# Nanobody design against an HTH arsR-type domain-containing protein

The target is an HTH arsR-type domain-containing protein from Verrucomicrobiales.

Target sequence, possibly a single domain: MPADTVYAALGEPTRRRILQILSDGQPRTAGVLAGMVSKRLDATLKHLVGLRKAALVITADNTVDGRRQLYLLNPVIPVKPSAAGGRELDFGYCLMRC

Starting nanobody, numbered sequentially along the chain: QVQLVESGGGLVQAGGSLRLSCAASGFTLKNNLVHWYRQAPGKEREWVAAINAGSGTTHYADSVKGRFTISRDNAKNTVYLQMNSLKPEDTAVYYCNVIAILTRISAREYWGQGTQVTVSA

Here is the predicted structure of the unmutated complex.
């Protein structure tokens, strides 16, 4: 992932919060994420589009029952426990502690 | 043909242990995200644990952390959920879930049929 693209995405507080939420490995819908970041669904979807364009999140399609798209942290981003008790996302050129 | 088959469920007394298996055919589990979910009667399906592609980084719901361990055996193309110190509230149908990576930014979700776990007092 290009560093400037990642830094641009990380400069927005709601996008950082979405990445922090998704770093626990649990897939979530845009509706659930919107509730967790206290934003309207349309605003949350715009953030998710930006994060997906930066390849920081991926989407998973439902296979059978018409369930809404799931969002996940891109699995190419390493996540490890932080010394401070949270998680660290490793972008290669920088770390984000959650 | 992608198939996920869970096994290893059963009846166990509180404090006991079970090991669930999720065997995959039609694709390789090591390159994909695997989750366990569970659903108790009358409740919504609940995320339990995840194992990431490649490195095998694991994540757990708070309700099972320290008691359950997710692991992968790449030679057998199988993911396991070791469940220790089982409680009656762990009673549920347990589902294997795979997020199969399609492109750098998209994936597809697959579900197994589930295996029943019943924990008696």
């Amino acid at each position: 992932m290009p560093a400037d693209t990642v830094y641009a995405a990380l400069g927005e507080p709601t996008r950082r919060r979405i990445l922090q939420i998704l770093s626990d490995g649990q897939p979530r819908t845009a509706g659930v994420l919107a509730g967790m970041v206290s934003k309207r669904l349309d605003a949350t979807l715009k953030h998710l589009v930006g994060l997906r364009k930066a390849a920081l999140v991926i989407t998973a399609d439902n296979t059978v029952d018409g369930r809404r798209q799931l969002y996940l942290l891109n699995p190419v981003i390493p996540v490890k426990p932080s010394a401070a008790g949270g998680r660290e996302l490793d972008f290669g050129y920088c770390l984000m502690r959650c | 043909q992608v198939q996920l088959v869970e096994s290893g469920g059963g009846l166990v007394q509180a404090g006991g242990s079970l090991r669930l298996s999720c065997a995959a055919s039609g694709f390789t589990l090591k390159n994909n995200l695997v989750h366990w979910y569970r659903q108790a009667p009358g409740k919504e399906r609940e995320w339990v644990a995840a194992i990431n592609a490649g490195s095998g980084t694991t994540h757990y719901a708070d309700s099972v952390k320290g008691r359950f361990t997710i692991s992968r055996d790449n030679a057998k193309n199988t993911v396991y959920l070791q469940m220790n110190s089982l409680k009656p509230e762990d009673t549920a149908v347990y589902y294997c879930n795979v997020i199969a990576i399609l492109t750098r930014i998209s994936a597809r979700e697959y579900w197994g049929q589930g295996t029943q776990v019943t924990v008696s007092a």

All structures and binding outcomes here come from computation, not measurement.

## Round 1: L to K at position 33, S to T at 106, R to T at 108

The binder's L33, in CDR1, rests on target P75. In CDR3, S106 grazes target R52, I58 and T59, and R108 grazes A60 and D61. Predicted affinity decreases sharply, and the starting design remains the current lead. No reliable pose emerges. A charged lysine may suit the nonpolar proline ring poorly, though any of the mutations could be responsible.

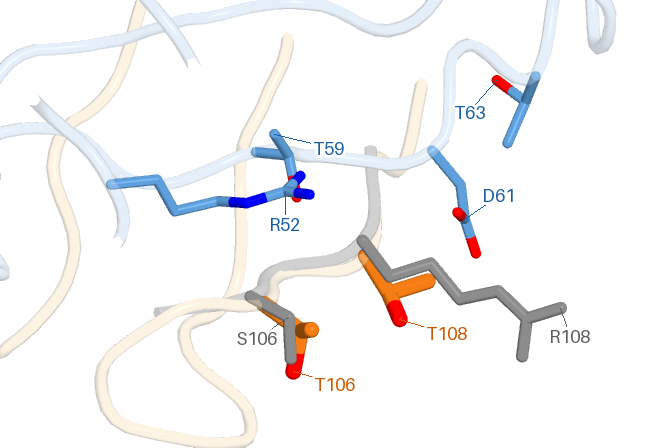
S to T at 106 and R to T at 108 near target R52, T59, D61 and T63, with old side chains gray, new ones orange and target residues blue. These views use one predicted model apiece and draw its polar contacts as dashes; the text goes by what most predictions agree on, which may be fewer bonds.

## Round 2: R to H at position 108, E to N at 109

Both binder residues make only glancing contact, R108 with target A60 and D61, and E109 with D61, N62, T63 and L70. The pair ranks worse and is dropped. Without a dependable pose, the cause stays open.

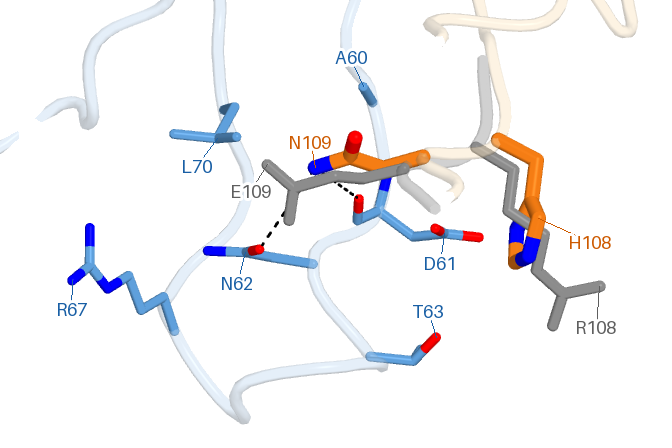
E to N at 109 and R to H at 108, with target A60, D61, N62, T63 and L70.

## Round 3: R to P at position 104, E to Q at 109

The backbone of binder R104 hydrogen-bonds to target N74, while E109 skims the loop around target N62. The calculation strongly favors this variant, which becomes the current lead.

P104 keeps the N74 bond and may stiffen CDR3. Q109 hydrogen-bonds to the backbone of target A60 and R68, packs against A60, D61, N62 and L70, and pairs its own backbone with D61. Binder S106 also gains a bond to target R52. Unlike glutamate, glutamine can donate hydrogen bonds and brings no negative charge toward D61. That plausibly helps, but the two mutations share the credit.

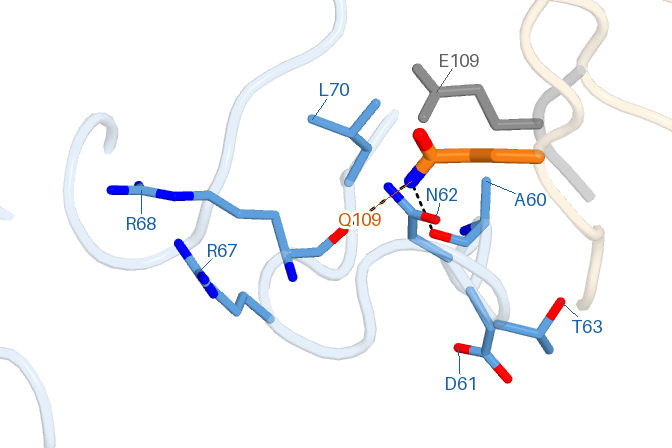
E to Q at 109, with target A60, D61, N62, R68 and L70.

## Round 4: I to T at position 105, R to Y at 108, Q to P at 109

Binder I105 packs against target R52 and A55, and its backbone bonds to R52 and T59. R108 now lies on target T63, and Q109 holds its new network. The set is computed to be highly unfavorable and yields no trustworthy pose. Proline has neither a backbone NH nor a side-chain amide, so it probably cannot sustain the bonds Q109 makes.

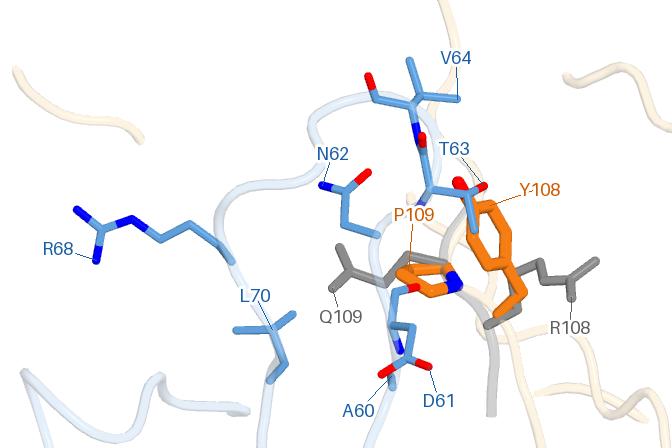
Q to P at 109 and R to Y at 108, overlaid on the earlier pose near target A60, D61, T63 and R68.

## Round 5: T to R at position 57, A to G at 107

Binder T57, in CDR2, has no lasting target contact. A107 pairs its backbone with target T59 and D61 and packs on A60. This variant ranks far worse, and the current lead stands. Its placement is uncertain, so contacts offer no explanation.

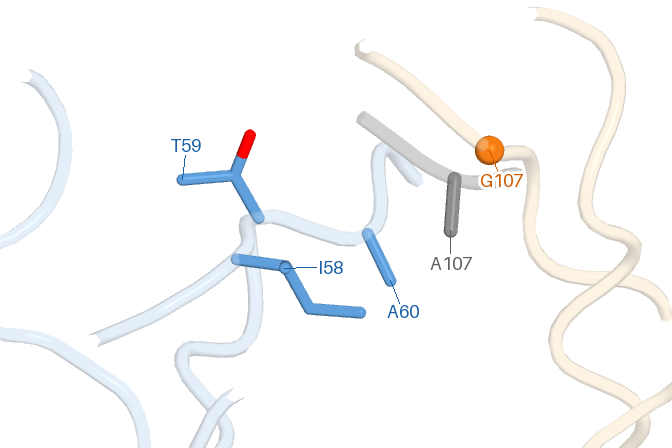
A to G at 107, overlaid on the earlier pose beside target I58, T59 and A60.

## Round 6: I to A at position 99, I to V at 101, I to V at 105

In CDR3, I99 covers target A60 and L72, I101 brushes I58 and P75, and I105 sits against R52 and A55. A large decrease in predicted affinity follows, with no settled pose. All three side chains shrink, and alanine at 99 gives up the most nonpolar surface, making it a reasonable suspect.

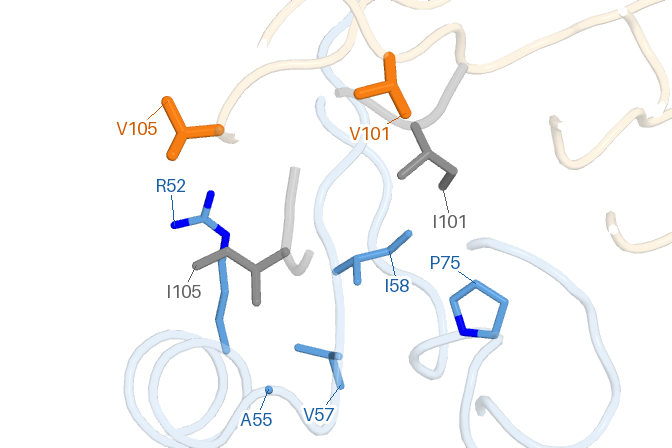
I to V at 105 and 101, overlaid on the earlier pose near target R52, A55, I58 and P75.

## Round 7: I to K at position 105, S to N at 106, A to Y at 107

Binder I105 and S106 both engage target R52, and A107 lies along the target's T59 to D61 strand. The calculation strongly disfavors the combination and finds no convincing pose. Lysine would bring positive charge toward R52, and tyrosine may be too bulky where two backbones meet.

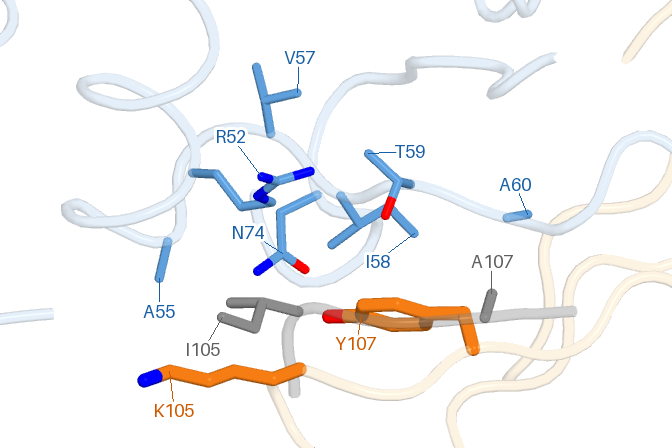
A to Y at 107 and I to K at 105, with target R52, A55, T59 and A60.

## Round 8: I to R at position 99, I to L at 105, S to N at 106

Binder I99 contacts target A60 and L72, I105 contacts R52 and A55, and S106 hydrogen-bonds to R52. The result ranks much worse, without a reliable pose. Placing arginine's charge on a nonpolar patch could be costly, although its effect is not isolated.

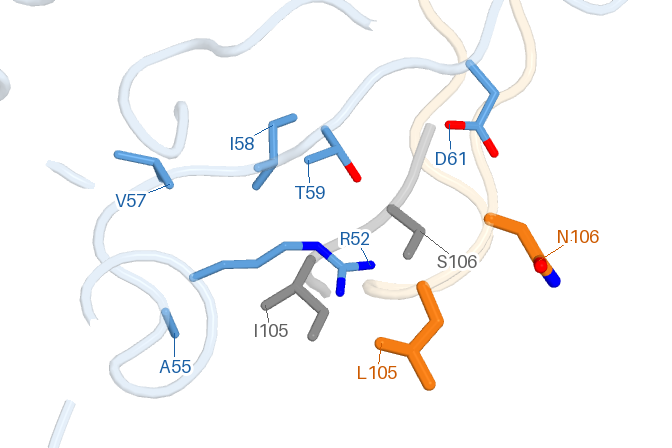
I to L at 105 and S to N at 106, overlaid on the earlier pose near target R52, A55 and T59.

## Round 9: I to T at position 105, R to L at 108, Q to E at 109

Binder I105 leans on target R52 and A55, R108 touches T63, and Q109 bonds to the A60 and R68 backbone. Predicted affinity decreases, so the current lead is kept.

T105 preserves the isoleucine's contacts, and L108 packs on target D61 and T63. E109 gains a salt bridge with target R68 and a bond to N62, but loses glutamine's side-chain bonds to the target backbone. The S106 bond also disappears. The salt bridge apparently does not make up for what is lost.

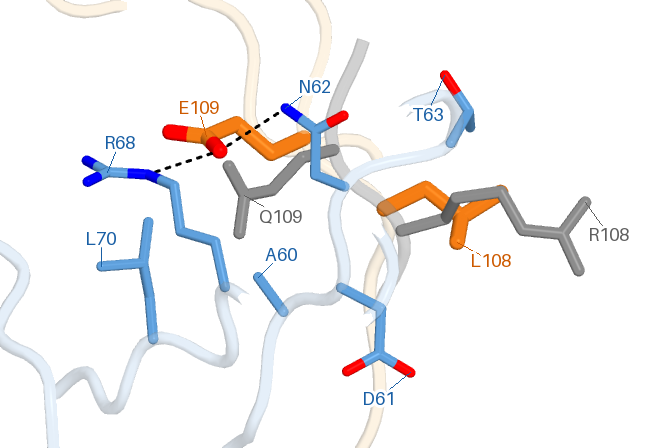
Q to E at 109 and R to L at 108, with target D61, N62, T63 and R68.

## Round 10: I to Y at position 99, I to P at 101, P to V at 104

Binder I99 packs on target A60 and L72, I101 lightly meets I58 and P75, and the P104 backbone bonds to N74. These mutations are heavily disfavored by the calculation, and no clear pose results. Tyrosine may overfill the patch, while moving a proline may reshape CDR3.

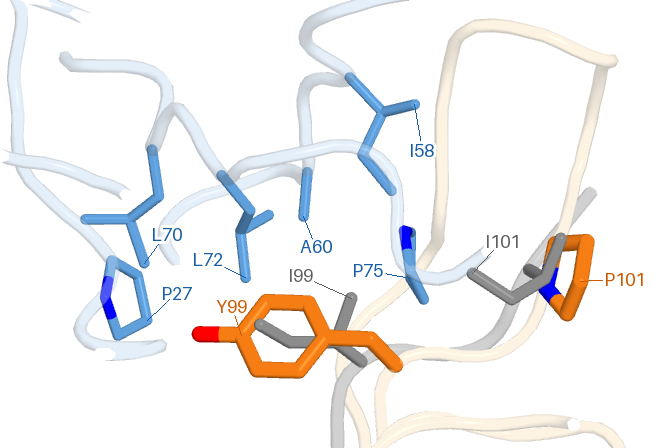
I to Y at 99 and I to P at 101, with target I58, A60, L72 and P75.

## Round 11: L to F at position 33, I to L at 105, A to T at 107

Binder L33 lies on target P75, I105 on R52 and A55, and A107 on A60. Predicted affinity decreases steeply, and the pose is unresolved. Since the mutations keep much of the nonpolar character, shape may be the problem, perhaps including threonine's branch against the target strand.

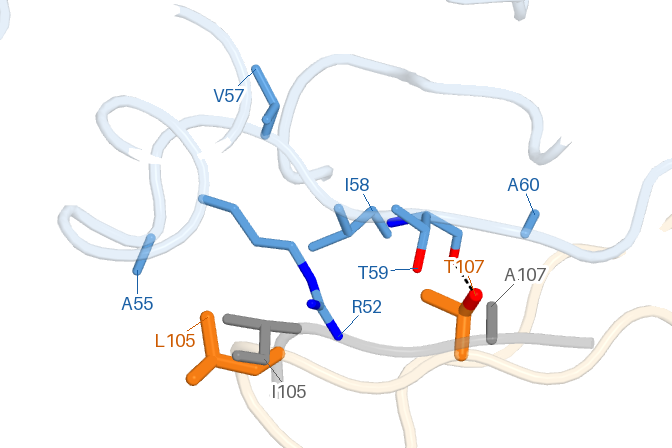
A to T at 107 and I to L at 105, with target R52, A55, T59 and A60.

## Round 12: L to T at position 33, H to T at 59, Q to L at 109

Binder L33 covers target P75, H59 in CDR2 packs on D24 and G25, and Q109 bonds to the A60 and R68 backbone. The variant ranks far below the current lead.

Binder T33 hardly reaches P75, and the new threonine at 59 bonds to the D24 backbone but leaves G25. L109 keeps backbone pairing and L70 packing, yet its side chain cannot hydrogen-bond. New bonds form elsewhere, while binder I99, P104 and I105 each lose a contact, suggesting a poorer seating of CDR3.

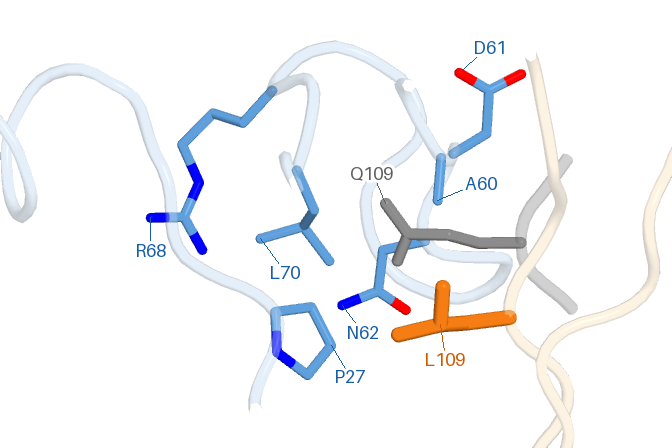
Q to L at 109, with target A60, D61, N62, R68 and L70.

## Round 13: I to L at position 99, S to G at 106

Binder I99 rests on target A60 and L72, and S106 bonds to R52. The pair is computed to be very unfavorable, with no credible pose. Leucine's different branching may fit the patch badly, or glycine may loosen the loop.

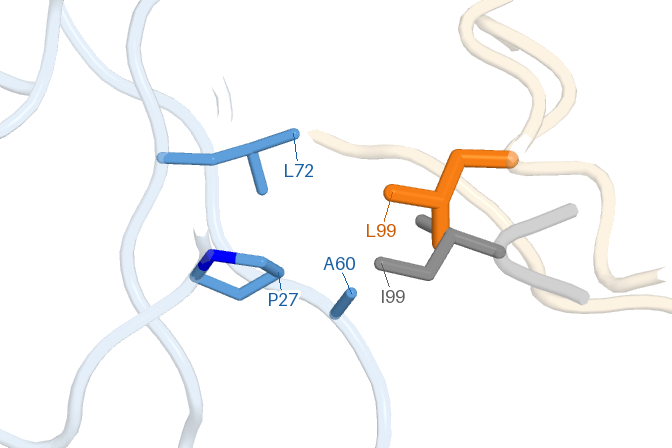
I to L at 99, with target P27, A60 and L72.

## Round 14: N to Y at position 52, I to V at 105, R to L at 108

Binder N52, in CDR2, makes no steady contact. I105 packs on target R52 and A55, and R108 on T63. Predicted affinity increases, and all three mutations enter the current lead.

Binder Y52 now joins L33 on target P75, while V105 and L108 retain their predecessors' contacts. Aromatic rings pack well against proline, so tyrosine is a plausible but unproven source of the gain. Valine at 105 is evidently tolerated, which points to positions 99 and 101 in round 6.

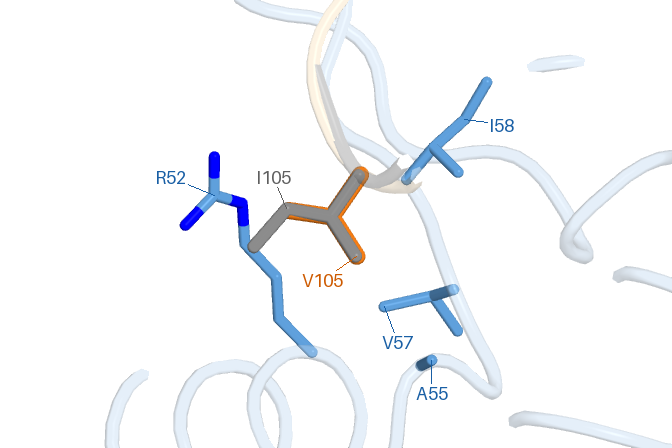
I to V at 105, with target R52, A55, V57 and I58.

## Round 15: V to A at position 34, V to T at 105, Q to E at 109

Binder V34, in CDR1, has no steady contact, V105 packs on target R52 and A55, and Q109 bonds to the A60 and R68 backbone. The calculation disfavors this set by a wide margin.

T105 adds a bond to target R52 but leaves A55, and S106 loses its bond. E109 again trades glutamine's network for the R68 salt bridge and an N62 bond. A34 stays off the target, though it could weaken the nanobody's core.

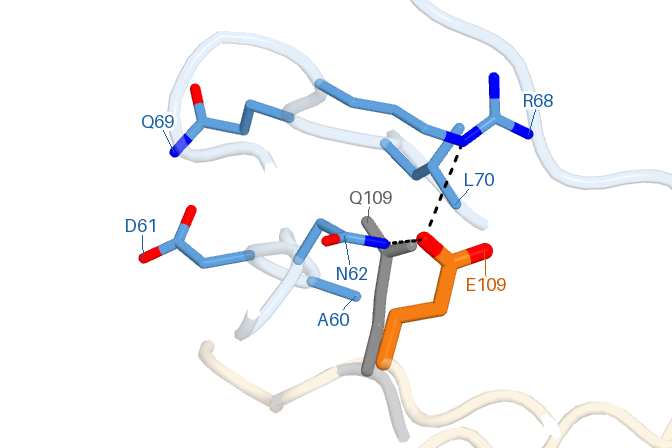
Q to E at 109, with target A60, D61, N62, R68 and L70.

## Round 16: H to M at position 35, Y to R at 52, Q to T at 109

Binder H35, in CDR1, sits on target P27, Y52 sits on P75, and Q109 reaches the A60 and R68 backbone. A much worse ranking results, with no dependable pose. Both prolines lose a ring partner, and threonine is probably too short to replace glutamine.

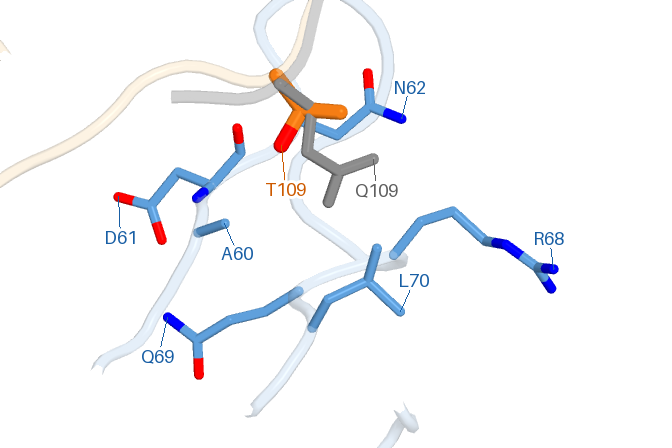
Q to T at 109, overlaid on the earlier pose near target A60, D61, R68 and L70.

## Round 17: H to Y at position 35, H to K at 59, Q to N at 109

Binder H35 touches target P27, H59 packs on D24 and G25 and bonds to the D24 backbone, and Q109 bridges A60 and R68. Predicted affinity decreases greatly.

Y35 keeps P27 and bonds to the target G25 backbone. K59 bonds to the target S23 backbone but approaches the like-charged R87. N109 retains only backbone pairing with D61, suggesting that an amide one carbon shorter cannot reach glutamine's partners.

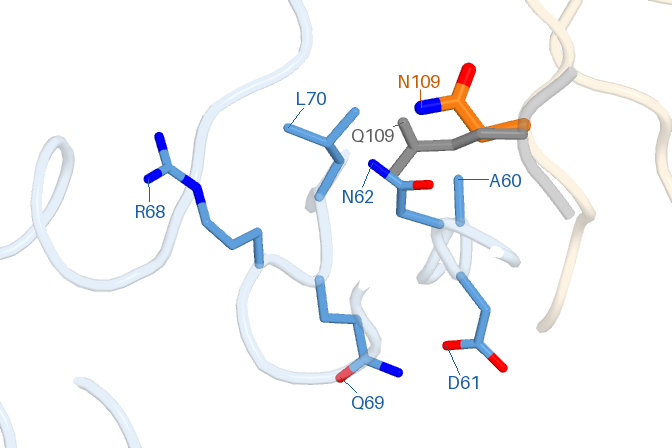
Q to N at 109, with target A60, D61, N62, R68 and L70.

## Round 18: V to I at position 105, S to T at 106, L to K at 108

Binder V105 contacts target R52 and A55, S106 bonds to R52, and L108 packs on T63. The combination is computed to be strongly unfavorable and is discarded.

I105 and T106 keep the same contacts, but K108 leaves T63 and merely grazes D61. Binder W47 and H59 lose their packing on target G25 as other contacts form, hinting at a shifted pose. These changes do not clearly explain so large a drop.

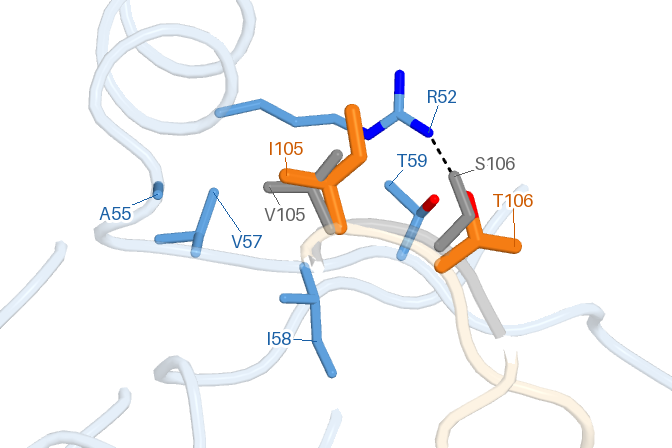
V to I at 105 and S to T at 106, with target R52, A55 and T59.

## Round 19: T to R at position 57, A to K at 100, A to G at 107

Binder T57 and A100 lack steady contacts, while A107 pairs with target T59 and D61 and packs on A60. The variant ranks better and becomes the current lead.

Binder R57 bonds to the target I77 backbone and packs on V79, plausibly extending the interface. G107 keeps the backbone pairing, and K100 makes no steady contact. The S106 bond to target R52 and Q109's packing on N62 are lost. The same mutations at 57 and 107 are strongly disfavored in round 5, so their effect seems to depend on K100, the round 14 mutations, or both.

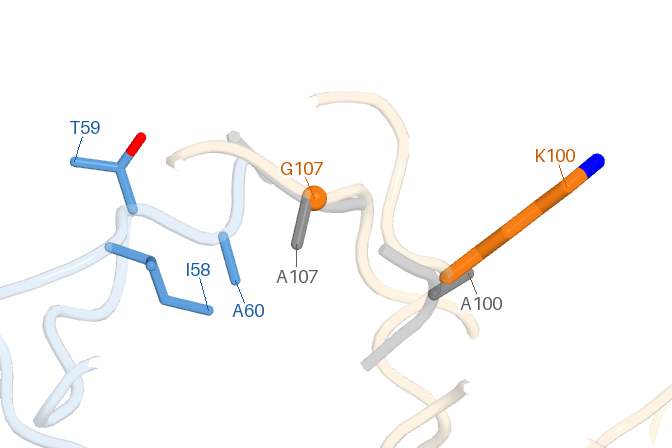
A to G at 107 and A to K at 100, with target I58, T59 and A60.

## The final design

The round 19 design is the best overall. It carries the mutations of rounds 3, 14 and 19, ranks far better than the start, and has a confidently predicted interface.

Final sequence: QVQLVESGGGLVQAGGSLRLSCAASGFTLKNNLVHWYRQAPGKEREWVAAIYAGSGRTHYADSVKGRFTISRDNAKNTVYLQMNSLKPEDTAVYYCNVIKILTPVSGLQYWGQGTQVTVSA

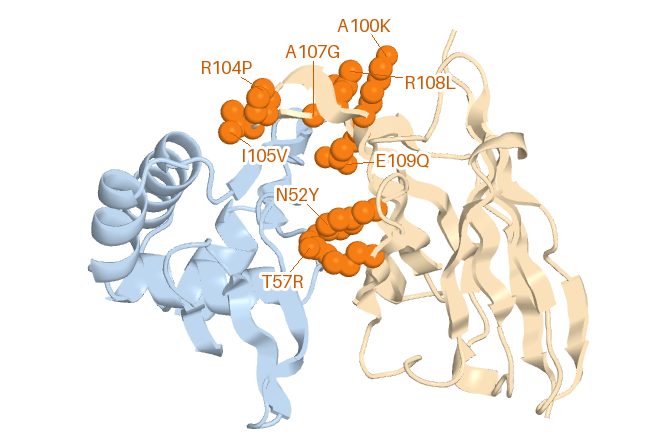
The final complex, with the target pale blue, the binder pale orange and side chains that differ from the start as orange spheres.

## What this target wants from a binder

The predictions favor a CDR3 that pairs its backbone with target T59 and D61 through positions 105, 107 and 109. They prefer isoleucine or valine at 105 against target R52 and A55, and alanine or, in the right context, glycine at 107. Glutamine at 109 has the length and donor group to reach the A60 and R68 backbone, and every variant replacing it ranks worse. Binder P104 bonds to target N74, and L108 covers T63.

Around this core, the favored designs put I99 on target A60 and L72, L33 and Y52 on P75, H35 and framework W47 on P27, H59 on D24 and G25, and R57 by I77 and V79.

The calculations argue against replacing L33 or I99, adding bulk at 107, placing lysine at 59 or 105, and trading Q109 for a salt bridge. Binder R45 also remains close to target R68, a possible repulsion left untested. Every round changes several residues, so each single-position preference is an inference.